Changes to an antibody Fv against a glutaredoxin domain-containing protein

The target is a glutaredoxin domain-containing protein from commelinids.

Target sequence: MGAAALSIDGAEEAPEERVGRLIQENPAVIFSRRGCCMSHVMKRLLAAVGAHPAAIELEEADEEKAAAAAGGGGLPTLFVGGVAVGGLEGLVGLHLRDHLVPMLREAGALRS

Starting Fv, with heavy (H:) and light (L:) chains each numbered sequentially: VH: QITLKESGPTLVKPTQTLTLTCTFSGFLLKNSPVRISWIRQPPGKALEWLASINSKDEKDYNPSLKSRLTVTKDTSKNQVVLTMTNMDPVDTATYYCARTVLDGFDYWGQGTLVTVSS VL: DIQMTQSPSSLSTSVGDRVTITCRASQDIDNELAWYQQKPGKAPKLLIYDAAVLGSGVASRFSGSGSGTDFTFTISSLQPEDVATYFCQQGDSYPYTFGQGTKLEIK

In silico complex, binder last:
Amino acid sequence: MGAAALSIDGAEEAPEERVGRLIQENPAVIFSRRGCCMSHVMKRLLAAVGAHPAAIELEEADEEKAAAAAGGGGLPTLFVGGVAVGGLEGLVGLHLRDHLVPMLREAGALRS
Amino acid sequence: QITLKESGPTLVKPTQTLTLTCTFSGFLLKNSPVRISWIRQPPGKALEWLASINSKDEKDYNPSLKSRLTVTKDTSKNQVVLTMTNMDPVDTATYYCARTVLDGFDYWGQGTLVTVSS
Amino acid sequence: DIQMTQSPSSLSTSVGDRVTITCRASQDIDNELAWYQQKPGKAPKLLIYDAAVLGSGVASRFSGSGSGTDFTFTISSLQPEDVATYFCQQGDSYPYTFGQGTKLEIK
Repeated sequence: MGAAALSIDGAEEAPEERVGRLIQENPAVIFSRRGCCMSHVMKRLLAAVGAHPAAIELEEADEEKAAAAAGGGGLPTLFVGGVAVGGLEGLVGLHLRDHLVPMLREAGALRS
Repeated sequence: QITLKESGPTLVKPTQTLTLTCTFSGFLLKNSPVRISWIRQPPGKALEWLASINSKDEKDYNPSLKSRLTVTKDTSKNQVVLTMTNMDPVDTATYYCARTVLDGFDYWGQGTLVTVSS
Repeated sequence: DIQMTQSPSSLSTSVGDRVTITCRASQDIDNELAWYQQKPGKAPKLLIYDAAVLGSGVASRFSGSGSGTDFTFTISSLQPEDVATYFCQQGDSYPYTFGQGTKLEIK
């Protein structure tokens, strides 16, 4: 399947609006560059605790906006309930400190 | 862009009730792991946490002030309201609202100075 | 209530110097400690959480260490824009409590 075509005539969502919408619409979302190995590791860790985040490979134009939304952190970056968690180190750190599952539950990112 | 802003009176007489409103944007309380907290800072002194509230209307108060504090929210307006009764000159401080994640305060409003004097 | 004792209360040093500030909790708070920077007339800014984790977008010259009751905040090479008051906060138990602050100035 190719990239989705723009269907809204006369309107174009700015990169910062698109990133913000994806963060808000998804209980958990990972933004990454195309081909990022680290994002796959993050997805596996999240799956191990019962979470299935949206995984978005960003166009180059959106990468800076996603990094800005995460407070200047790099990619990949995870958001849970709109809160920036960071990359693999941030995710693992939350899990080791027993913060990950409660955070996912509060965001509605866990299947019952 | 995450922002918080405090609004309310800047001058209050002793014994009056203070009502402050925190209006926030760039995030939602619903389905999130965040809370909104109120913290104050008397001139030249340490910060003092007052109260917190989350999306499920669960509230926590500083025990030393609990009898004087009420925190409520209006999720439709992205607002949290602090009420503090029986104000005294020692309550003169800058009052902040802040977003609370994992027991820390990652975004703060600019603060509003509330002076209590006759 | 958990008391947070910072030292020193003020510090004057030169651009490029290493700055160390300490914070002691009156009881074990594990790693539930944050460090903030506050410039005059401004709201605090979170720099470090969970004792050692750098906040998003925070310069790498800032770091934190420690656990239990003794914590250290370090600026590896002081910059002019780092003039501010720095304080710690414990998040282990209610009420959340803050250190008195350390005022950092440049000679």

All structures and effects on binding described here come from computation, and none has been measured.

(1) The first mutant combines H:N31Y and H:P33R in CDR-H1. In the starting design, which serves as the reference, H:N31 only grazes target G81, E106 and A107, while H:P33 rests against target G81, V83 and M103. The pair is predicted to be very harmful. No reliable bound structure emerges. A long, charged arginine may fit poorly on a largely nonpolar patch, but its effect cannot be separated from that of the tyrosine.

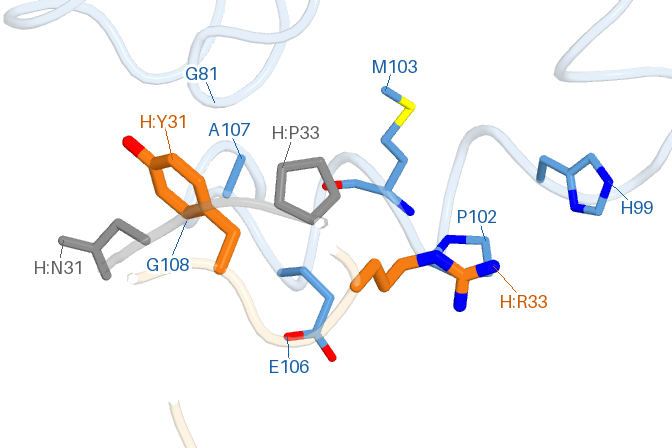
H:N31Y and H:P33R overlaid on the reference pose near target G81, M103, E106 and A107, with old side chains gray, new ones orange and target residues blue. Throughout, dashed lines are the polar contacts of just the one model drawn; some don't hold up in repeat predictions, and the text doesn't count them.

(2) H:P33V alone replaces the proline lying on target G81, V83 and M103 with another small nonpolar residue. Conservative as it looks, the change is predicted to be severely harmful, and the Fv cannot be placed with confidence. Proline restricts the backbone, so its loss may loosen a loop that has little else to steady it.

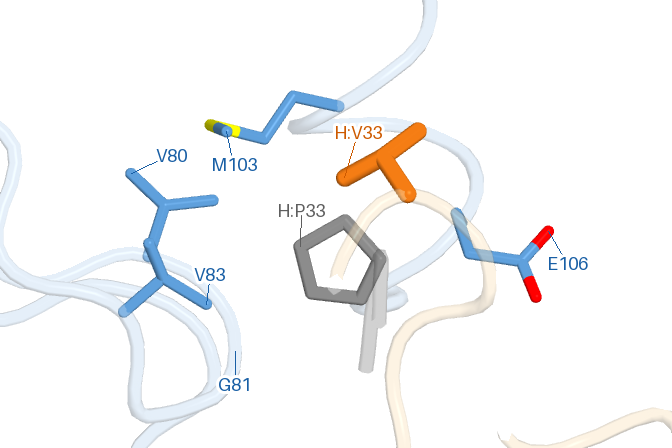
H:P33V beside target G81, V83 and M103.

(3) H:N31W puts the largest aromatic side chain where asparagine makes marginal contact with target G81, E106 and A107. A strongly harmful effect is predicted. The new contacts are uncertain; although an indole offers more surface to bury, it may be too bulky for the loop to accommodate here.

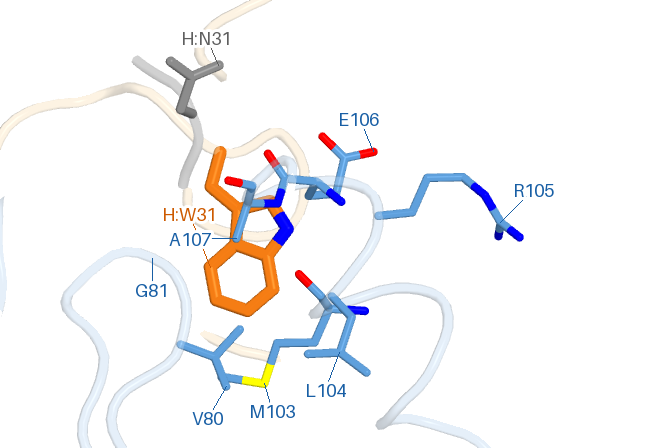
H:N31W superimposed on the reference pose, near target G81, M103, E106 and A107.

(4) H:N31G and L:D50A trim a side chain from each chain. The asparagine lies at the fringe of target G81, E106 and A107, whereas L:D50, in CDR-L2, lies against target R97 and forms a salt bridge with it. Together the changes are predicted to be very harmful, leaving no well-defined complex. Alanine cannot supply the charge pairing, and glycine may make CDR-H1 too flexible; either could contribute.

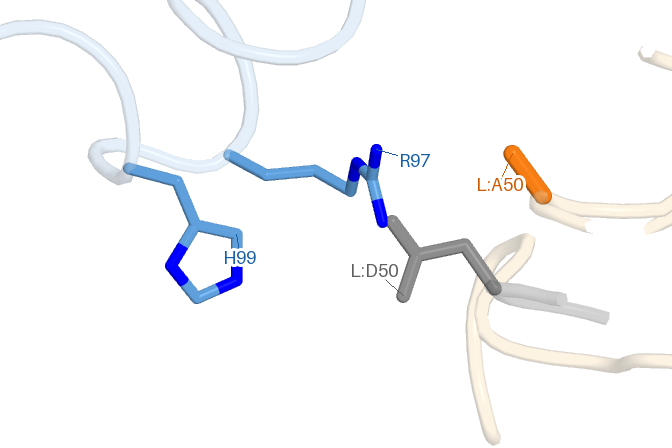
L:D50A with target R97 and H99.

(5) This mutant pairs H:N31F with L:E32K, a charge reversal in CDR-L1. Both original residues make only faint contact, H:N31 with target G81, E106 and A107, and L:E32 with target H99. The combination is predicted to be highly harmful and yields no dependable binding geometry. Lysine could be unwelcome near target H99 and the positive R97, but this mutant does not show which change is responsible.

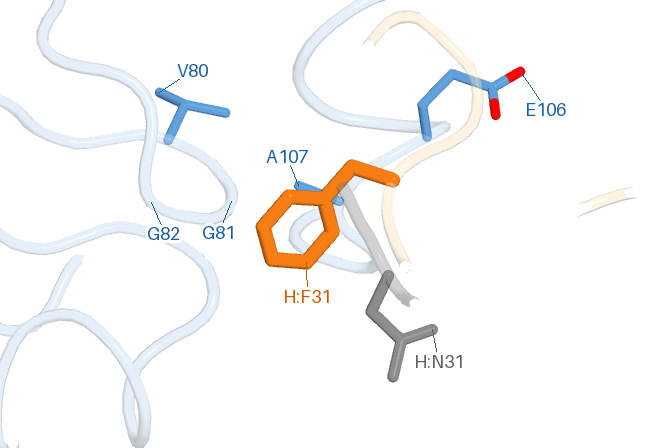
H:N31F overlaid on the reference pose, near target G81, G82, E106 and A107.

(6) In CDR-H2, H:K56M exchanges a lysine that just reaches target E106 for an uncharged side chain of similar length. The change is predicted to be very harmful, and the bound arrangement is unresolved. So slight a contact does not explain so large an effect, though attraction between lysine and glutamate can act without close packing.

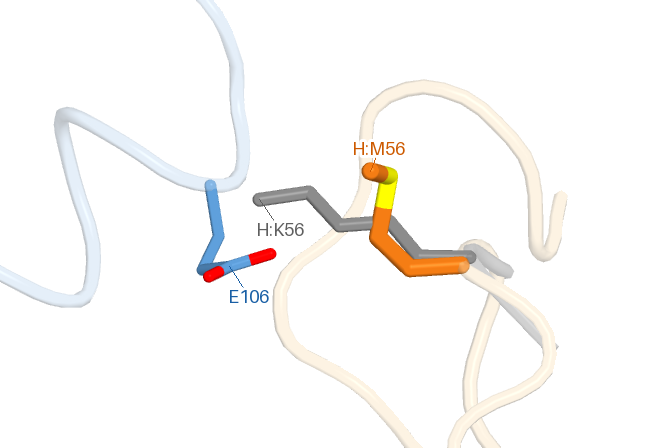
H:K56M superimposed on the reference pose, with target E106.

(7) H:S32I and H:P33I place isoleucines side by side in CDR-H1. In the reference, the serine touches target G81 and the proline covers target G81, V83 and M103. The predicted effect is severely harmful. With no trustworthy structure to inspect, one can only suggest that adjacent branched side chains crowd the loop or alter its backbone, outweighing any added nonpolar surface.

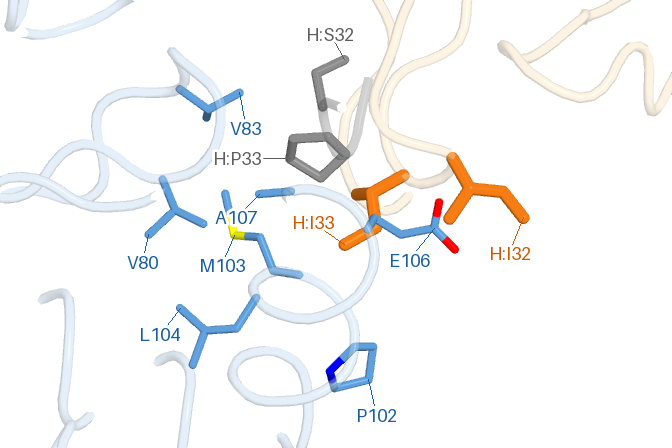
H:S32I and H:P33I overlaid on the reference pose, near target V83, M103, E106 and A107.

(8) H:L28N and H:P33S make CDR-H1 more polar. The leucine leans on target Q24, and the proline on target G81, V83 and M103. This mutant is predicted to be very harmful to binding, and its position on the target is uncertain. Lost nonpolar packing and lost proline rigidity are both plausible causes.

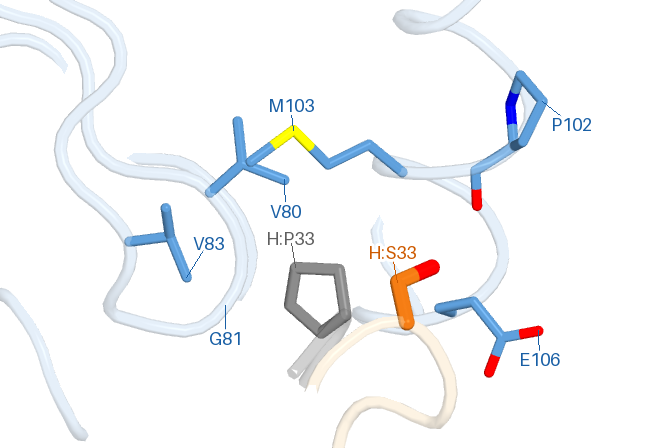
H:P33S superimposed on the reference pose, near target G81, V83 and M103.

(9) H:N31Y now appears on its own, replacing the asparagine that brushes target G81, E106 and A107. Even with H:P33 retained, it is predicted to be strongly harmful. No contacts can be assigned reliably. As with tryptophan, the side chain may be too large for this setting, or its polar group may lack a partner.

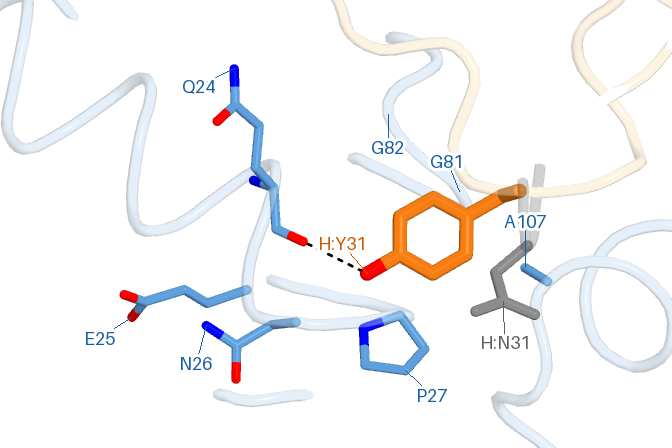
H:N31Y among target Q24, N26, P27, G81 and A107.

(10) H:L28G removes the side chain that meets target Q24, while L:S56F replaces a CDR-L2 serine hydrogen-bonded to the backbone of target A70. The pair is predicted to be harmful, though less so than the preceding mutants. The complex is again poorly defined. Glycine cannot reproduce leucine's packing and phenylalanine has no hydroxyl, so either loss might matter.

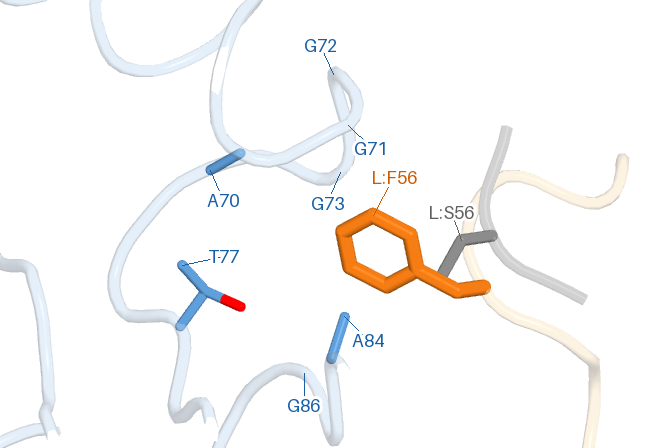
L:S56F near target A70, G71, G72 and T77.

(11) H:N31F and H:P33V are made together, still on the starting design, where the asparagine skims target G81, E106 and A107 and the proline sits on target G81, V83 and M103. The combination is predicted to be helpful and becomes the reference. H:F31 nestles against target Q24, P27, G81 and A107, and H:V33 against target G81, M103 and E106. Their neighbors gain hydrogen bonds to the target backbone, H:K30 at Q24 and H:S32 at E106. Since H:P33V alone is predicted to be very harmful, the phenylalanine makes the difference in this background, but it is never tested alone. Perhaps the ring anchors the loop, while removing proline lets the backbone settle around it.

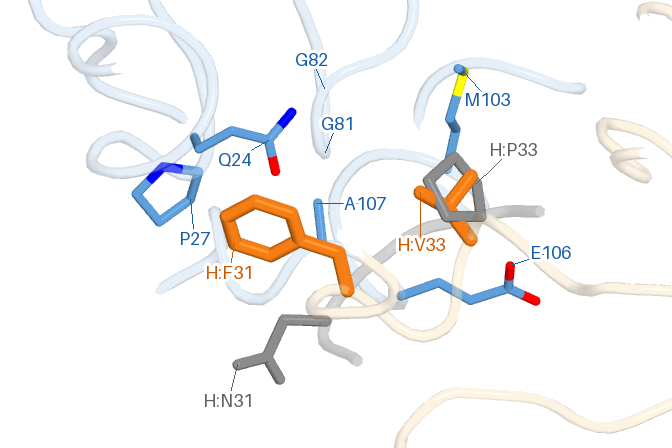
H:N31F and H:P33V with target Q24, P27, G81, M103, E106 and A107.

(12) H:V33Y enlarges the newly introduced valine, which contacts target G81, M103 and E106. A very harmful effect is predicted. The tyrosine hydrogen-bonds to the backbone of target V80 and lies against target V83, M103 and E106, but the Fv shifts. Contacts appear elsewhere, including H:F31 with target E106 and H:L102 with target L94. Meanwhile H:L28 and H:K30 lose their hold on target Q24, and H:F31 leaves target P27. The larger ring probably levers the loop away from interactions worth more than those it gains.

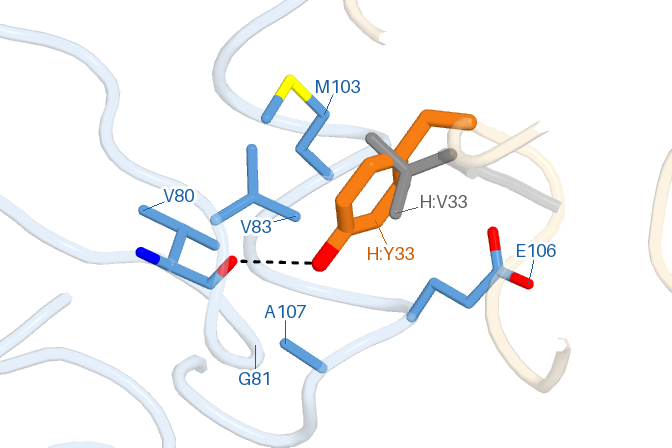
H:V33Y near target V80, V83, M103 and E106, with the reference binder overlaid on the mutant's pose.

(13) H:S32M alters the residue between H:F31 and H:V33. The serine has a backbone-to-backbone hydrogen bond with target E106 and is further hydrogen-bonded to that residue's main chain. Methionine is predicted to be helpful, and this mutant becomes the reference. The bond between the backbones survives, and packing against target E106 replaces the other interaction. H:V33 also gains contact with target V83 and A107. The flexible, unbranched side chain may lie along the glutamate's methylene groups and help seat the adjacent valine.

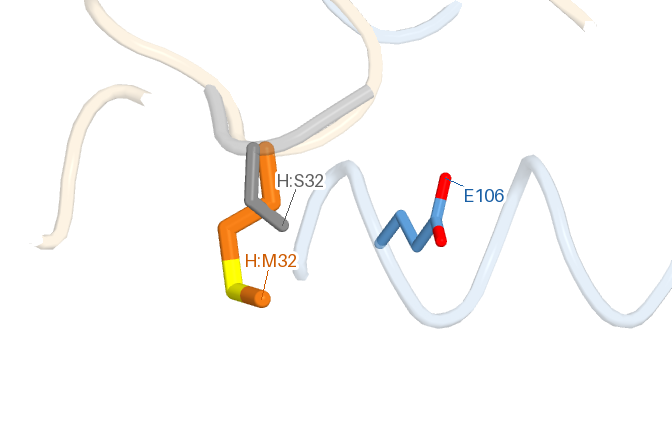
H:S32M beside target E106.

(14) In CDR-H3, H:V101Y substitutes an aromatic ring for the valine that meets target V83. The change is predicted to be severely harmful, and no convincing bound arrangement is found. A close valine-to-valine contact may leave too little room for a large, rigid side chain.

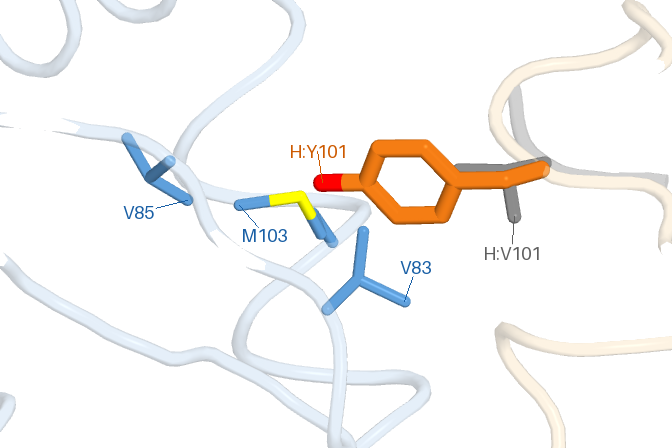
H:V101Y with target V83, V85 and M103.

(15) L:D50Y replaces an aspartate that, in the current reference, lies against target R97, forms a salt bridge with it and hydrogen-bonds to target H99. It is predicted to be very harmful. Tyrosine keeps a hydrogen bond to target H99 and presses against that histidine and target L94, but no longer engages the arginine. Elsewhere, L:N31 hydrogen-bonds to target H99, H:V33 gains a backbone bond with target E106 while leaving target V83, and H:L102 trades target H99 for M103. The lost salt bridge is the likeliest cause, although these rearrangements may contribute.

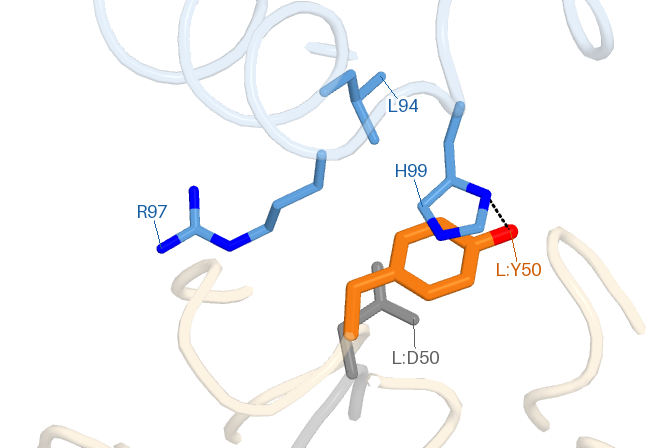
L:D50Y among target L94, R97 and H99.

(16) H:V101M puts a longer, flexible nonpolar side chain in place of the valine touching target V83. This change is predicted to be harmful, though less so than tyrosine at the same position. Methionine still meets target V83 and finds no new partner, so the contacts do not explain the difference. It may simply cost more to immobilize than compact valine.

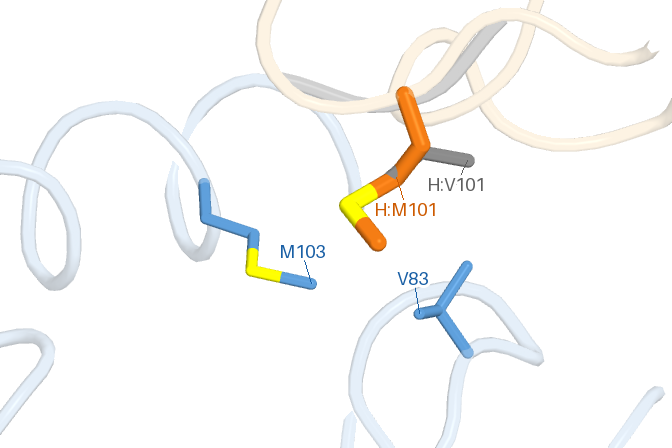
H:V101M beside target V83 and M103.

The best design overall is mutant 13, which carries H:N31F, H:S32M and H:P33V. Its predicted binding is far better than that of the starting Fv, and its interface is modelled with moderate confidence.

Final sequence: VH: QITLKESGPTLVKPTQTLTLTCTFSGFLLKFMVVRISWIRQPPGKALEWLASINSKDEKDYNPSLKSRLTVTKDTSKNQVVLTMTNMDPVDTATYYCARTVLDGFDYWGQGTLVTVSS VL: DIQMTQSPSSLSTSVGDRVTITCRASQDIDNELAWYQQKPGKAPKLLIYDAAVLGSGVASRFSGSGSGTDFTFTISSLQPEDVATYFCQQGDSYPYTFGQGTKLEIK

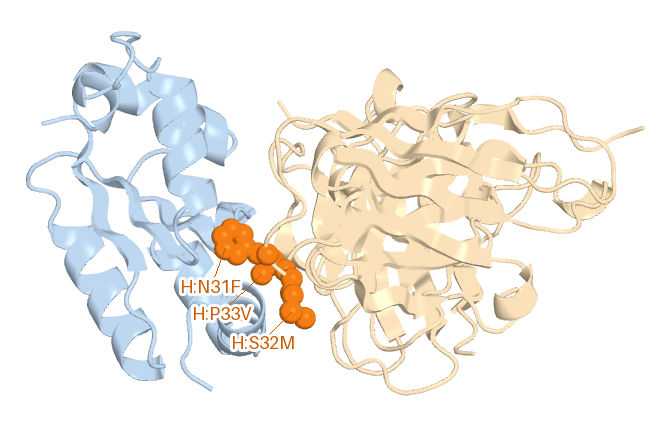
The whole final complex, with the target pale blue, the binder pale orange and side chains that differ from the start as orange spheres.

Against this target, the predictions favor a CDR-H1 that fits closely from target Q24 and P27, across G81 and V83, to M103, E106 and A107. They favor phenylalanine at H:31 together with compact valine at H:33, and methionine between them to lie against target E106. Hydrogen bonds to the target backbone from H:K30 and H:M32, and the packing of H:L28 on target Q24, complete this arrangement. The loop is best treated as a unit, since the same valine is predicted to be very harmful without the phenylalanine.

Elsewhere, the predictions favor a small branched residue at H:101 against target V83, and an acidic one at L:50 paired with target R97. In the final model, L:V53 also rests on that arginine, while H:L102, L:E32 and L:D50 engage target H99. Lysine at H:56 appears worth keeping despite its slight contact in the starting design. The predictions disfavor tyrosine or tryptophan at H:31 in the starting loop, tyrosine at H:33, larger side chains at H:101, and giving up the salt bridge for aromatic packing.